# Editing a nanobody against a cysteine-rich secretory protein

The target was a cysteine-rich secretory protein family member from the bacterial family Chitinophagaceae. The site comprised a strand, an adjacent helix and nearby loops, and the binder was a nanobody (VHH).

Target sequence: MKVAFPVTFFLLFCMSSEAAFSMDHSNPGPGPTIGLNKTVIIVNDVRKKGCKCGDTYYYAAPPLIWNEQLEKAAFEHSNDMYRRNYFSHVSPEGFKAGDRIEKAGYHWMMYGENIGMGYKNEKEMVEGWLKSPGHCKNIMNKGYKEMAVAKVGSYWTQTFGAR

Starting nanobody: QVQLVESGGGLVQAGGSLRLSCAASGSTSGIDVMGWYRQAPGKQRELVAAIRNSGTTEYGDFVKGRFTISRGNAKNTVYLQMNSLSVEDTAVYYCAAFLFLSDDVGRGYWGQGTQVTVSS

Folding the sequences together gives this model.
């Protein structure tokens, strides 16, 4: 007979509160997803085999190494997209991936970025990017030496670089 | 292909001033950002100042109003006016040029550096 339980569960649906409450971007987003460094293994398997990106075949590329500065840049972008509810390589202020990577301390000679939304896991994300010629081209670029991936909420960011 | 040549480094007494210049040559039409970085022995390279094609500038926190970045009329040259120099400003100063080739990829070019030495 605990009527309070139904009322307590009714508070579970406080997501029905105004969009402003559910859109409280002052709160920190979810922390970074742990274990995403395994994504480098999936990407390197693709790079080792070569891949067709759209109509263009890309031959095998050297393996990438995970980099924590690239990871910081990827995390900050996924977090910003989550907190401010946008999906773009370019922030509302006009900052691009190169700006974020440099701010993270990675003094790049080359960089690239892939973004995605709504993938369930790393494998699905990589498979999705491989179906997009532009994202696929980034994954197969032989000039990159390092990479990272970060996810905040539904937002995925992959960063690539060479120094 | 962008080549960067720094000039204006040297020895200066504490409290003094120097003006660094960086000239870009080669395929310069796509440069979006030019800037100055520095590296002292045993330290990591750090941003000193950057300027975008828009004229928007950014400075490292340690600058504290003492340095000013500007762009030449031809837009392929940047200057760093360094005032009120102290011994802590002793470093190799590097020019950099960044091309944001698209929204998701870019290239960066770096000069060989110019030594700035501040004596007490």
């Amino acid at each position: 007979m605990k009527v309070a339980f139904p009322v307590t569960f009714f508070l579970l649906f406080c997501m029905s509160s105004e969009a402003a409450f559910s859109m409280d971007h002052s709160n920190p987003g979810p922390g970074p997803t742990i274990g995403l460094n395994k994504t480098v293994i999936i990407v390197n398997d693709v790079r080792k085999k070569g891949c067709k990106c759209g109509d263009t075949y890309y031959y095998a590329a050297p393996p990438l190494i995970w980099n924590e500065q690239l990871e910081k840049a990827a995390f900050e972008h996924s977090n910003d997209m989550y907190r401010r509810n946008y999906f773009s390589h370019v922030s509302p202020e006009g900052f691009k991936a190169g700006d974020r990577i440099e701010k993270a301390g990675y003094h790049w000679m080359m960089y690239g970025e892939n973004i995605g939304m709504g993938y369930k896991n790393e494998k699905e994300m990589v498979e999705g990017w491989l179906k997009s010629p532009g994202h696929c081209k980034n994954i197969m670029n032989k000039g990159y030496k390092e990479m990272a991936v970060a996810k905040v909420g539904s937002y995925w960011t992959q960063t690539f670089g060479a120094r | 292909q962008v080549q960067l040549v720094e000039s204006g480094g040297g020895l200066v007494q504490a409290g003094g001033s120097l003006r660094l210049s960086c000239a870009a040559s080669g395929s310069t039409s796509g440069i979006d950002v030019m800037g100055w970085y520095r590296q002292a022995p045993g330290k990591q390279r750090e941003l000193v100042a950057a300027i975008r094609n828009s004229g928007t500038t950014e400075y490292g926190d340690f600058v504290k109003g003492r340095f000013t970045i500007s762009r030449g009329n031809a837009k392929n040259t940047v200057y760093l006016q360094m005032n009120s120099l102290s011994v802590e400003d002793t470093a190799v100063y590097y020019c950099a040029a960044f091309l944001f080739l698209s929204d998701d990829v870019g290239r960066g070019y770096w000069g060989q550096g110019t030594q700035v030495t501040v004596s007490s």

All structures were computed, so every effect on binding is a prediction rather than a measurement. Residues are numbered sequentially along each chain, not by an antibody scheme.

Most starting contacts came from CDR3, the nanobody's third binding loop, which ran along the target strand M109 to E113. Each variant was made from, and compared with, the best design so far, called the parent.

## 1. R107F

As a variant of the parent, R107F was predicted to be a weaker binder. The CDR3 arginine had rested against target M110 and hydrogen-bonded to the backbone of target M109. Phenylalanine's side chain cannot donate such a bond, but the variant could not be placed reliably, leaving the cause uncertain.

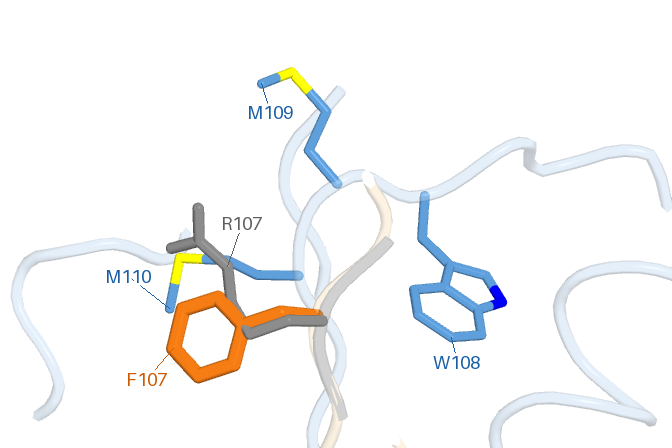
R107F beside target W108, M109 and M110, with the old side chain gray, the new one orange and target residues blue. Throughout, dashed lines are the polar contacts of just the one model drawn; the discussion ignores those that don't recur across predictions.

## 2. L99F+D104S

With L99F+D104S in place, predicted binding rose. In CDR3, residue 99 only grazed target W108 before and after. Serine 104 kept the aspartate's packing against target H89 and its backbone bond with target E113, but lost the hydrogen bond to target N138. These contacts did not explain the gain, and neither edit could be credited alone. Both were carried forward in the new parent.

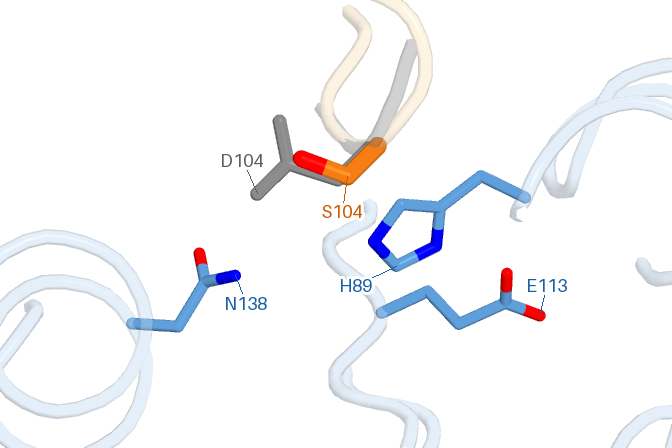
D104S with target H89, E113 and N138.

## 3. S102M

The predicted effect of S102M on binding, judged against the parent, was a reduction. Both side chains at this CDR3 position merely brushed target K96 and Y111. Binder V105 even gained a backbone hydrogen bond to target Y111, so the contacts left the decline unexplained.

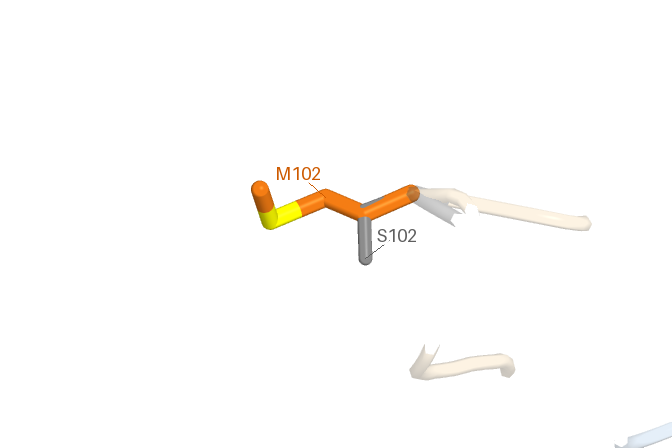
S102M, with no target residue near enough to be drawn.

## 4. F98Y+F100W

The F98Y+F100W variant was modelled as a much weaker binder than the parent. Both CDR3 phenylalanines had leaned on target W108, and F100 also met target K96, G98 and Y111. No dependable binding geometry emerged afterward. The larger tryptophan may have crowded that surface, although its effect could not be separated from the tyrosine's.

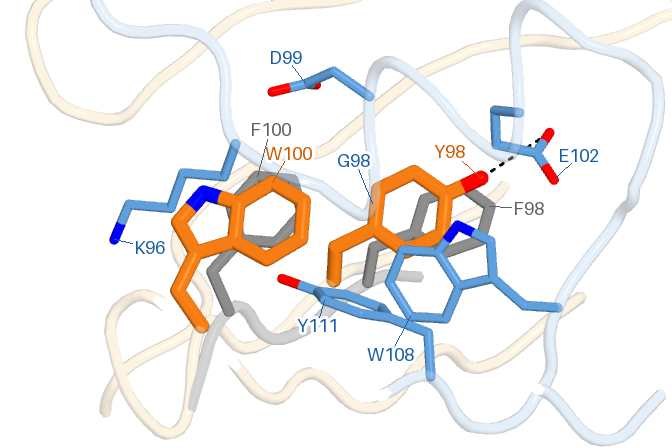
F98Y+F100W with target K96, G98, D99, E102, W108 and Y111.

## 5. V105T+G108T

With V105T+G108T in place, computed binding fell sharply. In CDR3, V105 had made only glancing contacts, whereas G108 had formed a backbone-to-backbone hydrogen bond with target M109. The variant's position on the target was uncertain. Glycine fits where backbones approach closely, so a branched threonine at 108 was a plausible obstacle, though the pair did not isolate it.

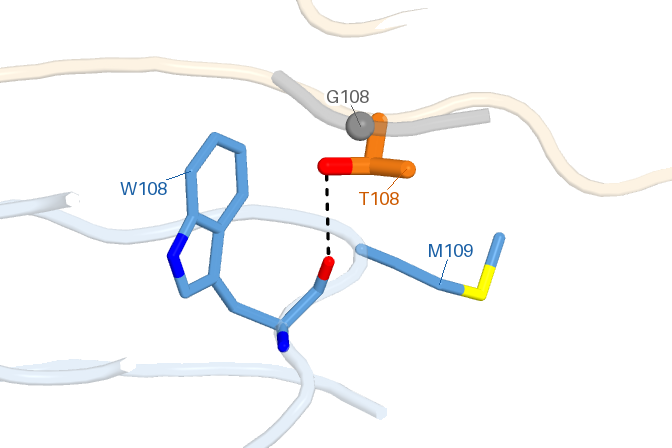
G108T with target W108 and M109.

## 6. F99Y

The expected effect of F99Y was a reduction in binding relative to the parent. The edit added a hydroxyl to a CDR3 ring that scarcely reached target W108, and tyrosine reached it no better. The interface offered no clear reason for the loss.

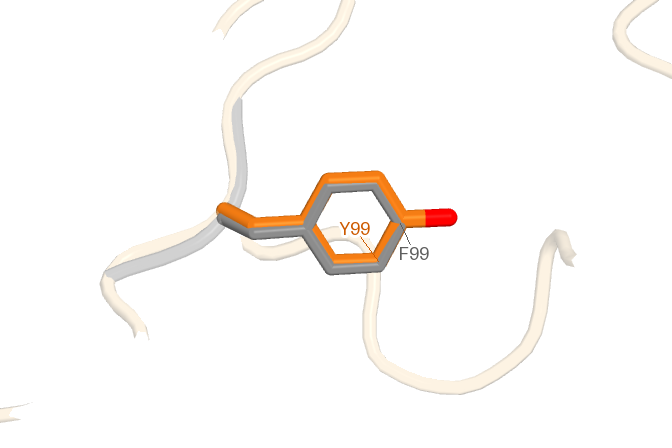
F99Y, with no target residue within drawing distance.

## 7. R107L

As a variant of the parent, R107L was a weaker binder in the prediction. Leucine lay against target M110, just as the parent's arginine did. Hydrophobic contact alone therefore seemed insufficient, suggesting that arginine's charge or flexible reach mattered.

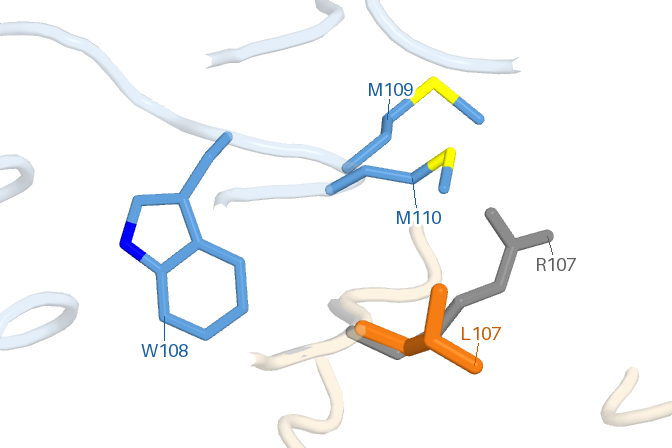
R107L with target W108, M109 and M110.

## 8. F100Y

With F100Y in place, predicted binding stayed about level. The ring still packed against target K96, W108 and Y111, giving up contact with target G98 while gaining a hydrogen bond to target D99. The gain and loss may have roughly cancelled, and the parent kept its phenylalanine.

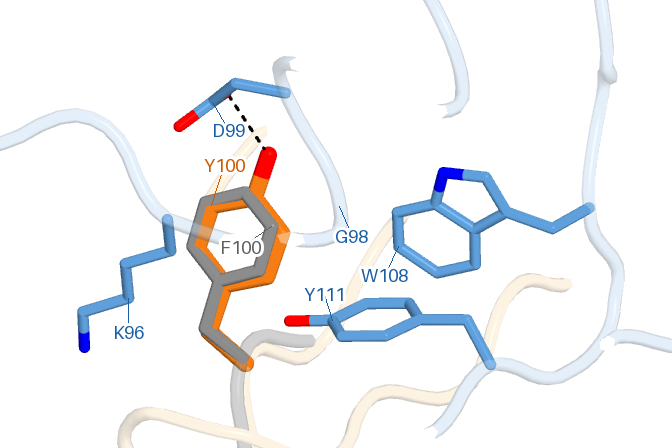
F100Y with target K96, G98, D99, W108 and Y111.

## 9. V105K

The computed effect of V105K on binding, judged against the parent, was about neutral. Valine had lightly touched target Y111, G112, N138 and Y144. The lysine variant gained a backbone hydrogen bond from residue 105 to target Y111, and binder S104 settled against target E113. The new charge formed no salt bridge, perhaps explaining why it added little, and the edit was not kept.

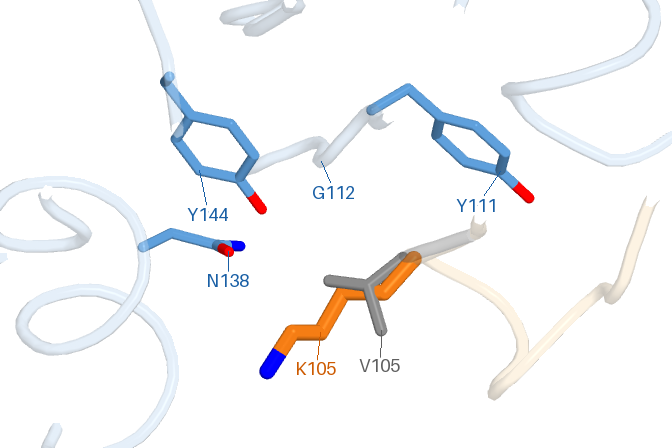
V105K with target Y111, G112, N138 and Y144.

## 10. F98K

As a variant of the parent, F98K was predicted to be a stronger binder. Lysine preserved phenylalanine's packing against target W108 and added a salt bridge to E102 on the target helix. It probably suited this spot because its hydrocarbon stem could lie on the ring while its charged tip reached the carboxylate.

In the binder framework, W110 gained packing against target M109 but lost its hydrogen bond to the target W108 backbone, and R45 stopped packing against target H107. This variant became the parent.

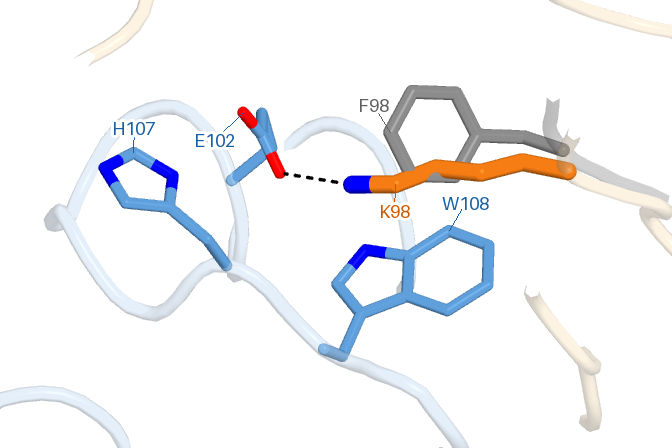
F98K with target E102, H107 and W108.

## 11. K98M+S102W

With K98M+S102W in place, modelled binding fell steeply. Methionine still lay against target W108 but lost the salt bridge to target E102, while tryptophan, like serine, only skimmed target K96 and Y111. Binder R45 and W110 reverted to their earlier contacts, and binder V105 gained a backbone bond to target Y111. Losing the charge probably contributed, but residue 102 may have too, since S102M had also been unfavorable.

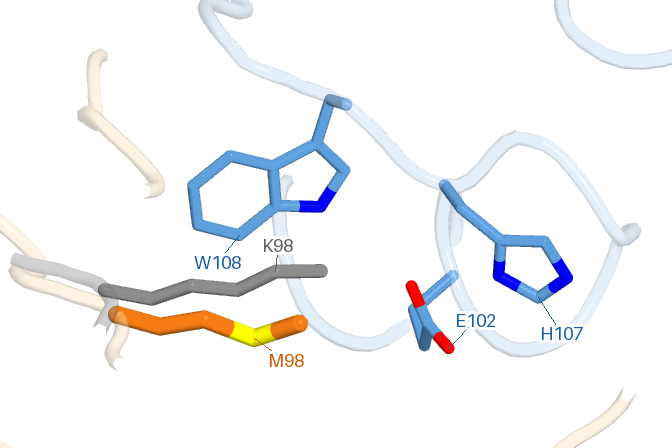
K98M with target E102, H107 and W108.

## 12. R107W

Judged against the parent, the predicted effect of R107W was a reduction in binding. Tryptophan retained arginine's contact with target M110. As with leucine, keeping that contact apparently did not compensate for removing a flexible, charged side chain.

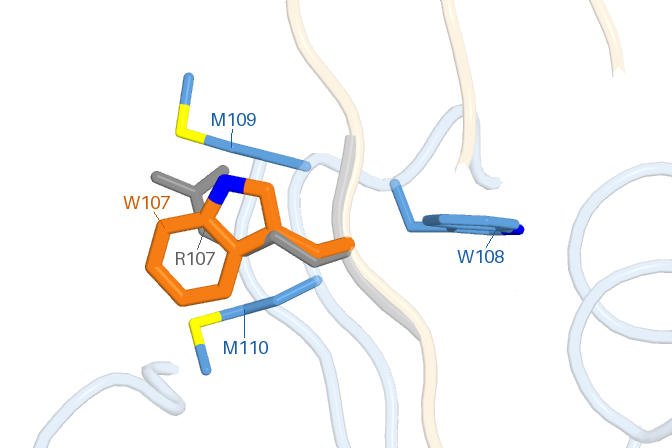
R107W with target W108, M109 and M110.

## 13. G106K+R107Y

The G106K+R107Y variant was computed to be a far weaker binder than the parent. In CDR3, G106 had paired its backbone with target Y111, next to R107's contact with target M110. The variant yielded no trustworthy arrangement. A side chain at 106 may have disrupted the pairing, although other replacements of R107 had been costly by themselves.

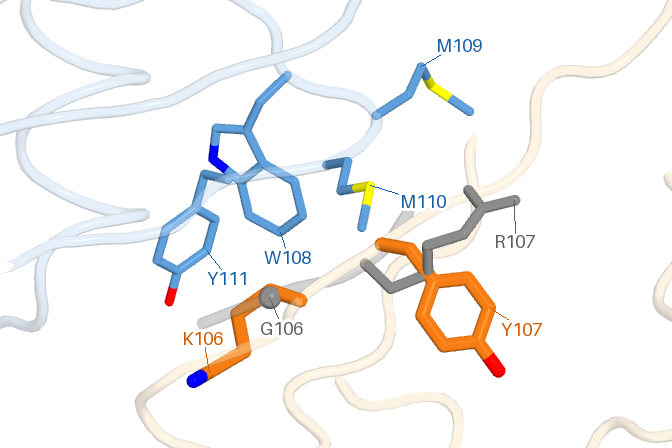
G106K+R107Y with target W108, M109, M110 and Y111.

## 14. G108I

With G108I in place, expected binding fell markedly. The glycine had bonded to the backbone of target M109, whereas the isoleucine variant could not be positioned with confidence. This single edit supported the inference from V105T+G108T that branched side chains fit poorly at binder position 108.

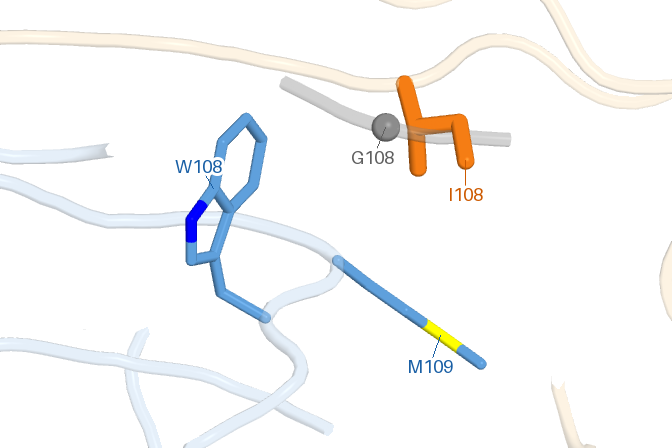
G108I with target W108 and M109.

## 15. R52D+G106Y

The predicted effect of R52D+G106Y was a large reduction in binding from the parent. R52, in CDR2, had formed a salt bridge with target D99, and binder G106 had bonded to the target Y111 backbone. The new contacts could not be reliably assigned. Repulsion between aspartates, crowding by tyrosine, or both could have been responsible.

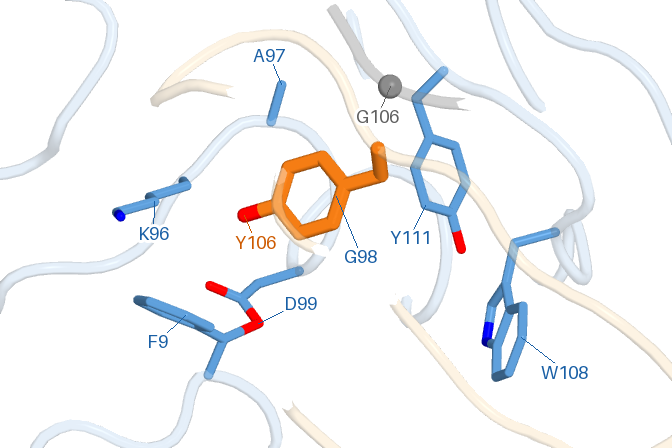
G106Y with target F9, K96, A97, G98, D99, W108 and Y111.

## What the target wants from a binder

The best design was variant 10, which carried F98K+L99F+D104S and was predicted to bind far better than the starting nanobody.

Final sequence: QVQLVESGGGLVQAGGSLRLSCAASGSTSGIDVMGWYRQAPGKQRELVAAIRNSGTTEYGDFVKGRFTISRGNAKNTVYLQMNSLSVEDTAVYYCAAKFFLSDSVGRGYWGQGTQVTVSS

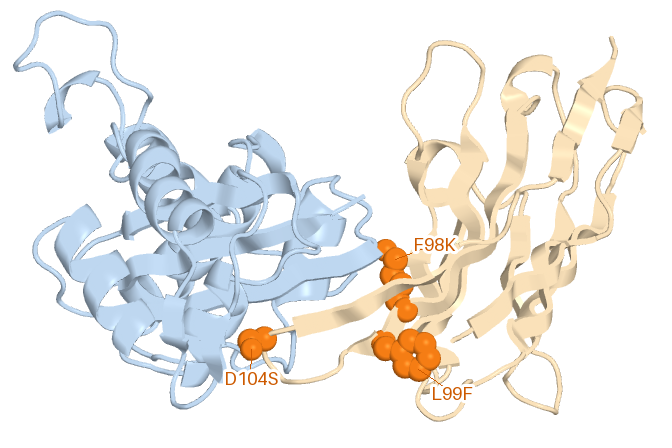
The final complex, with the target pale blue, the binder pale orange and side chains that differ from the start as orange spheres.

In the confidently modelled final interface, binder S104, G106 and G108 paired their backbones with target E113, Y111 and M109, respectively. The predictions favored keeping both glycines, with the firmer evidence at 108, because 106 was never edited alone.

They also favored complementary charges around the target helix. The clearest case was lysine at binder position 98, which reached target E102 while resting on target W108. Binder R52 and D103 formed salt bridges with target D99 and K96, though neither contribution was isolated. The unedited framework residues Y37 and W110 added packing against target H107.

Elsewhere on the binder, the predictions favored phenylalanine or tyrosine at 100, arginine at 107, and phenylalanine at 99 together with serine at 104, while 105 accepted valine or lysine. They argued against bulk at 102, tyrosine at 99, hydrophobic replacements at 107, and branched or large side chains in place of the strand-pairing glycines.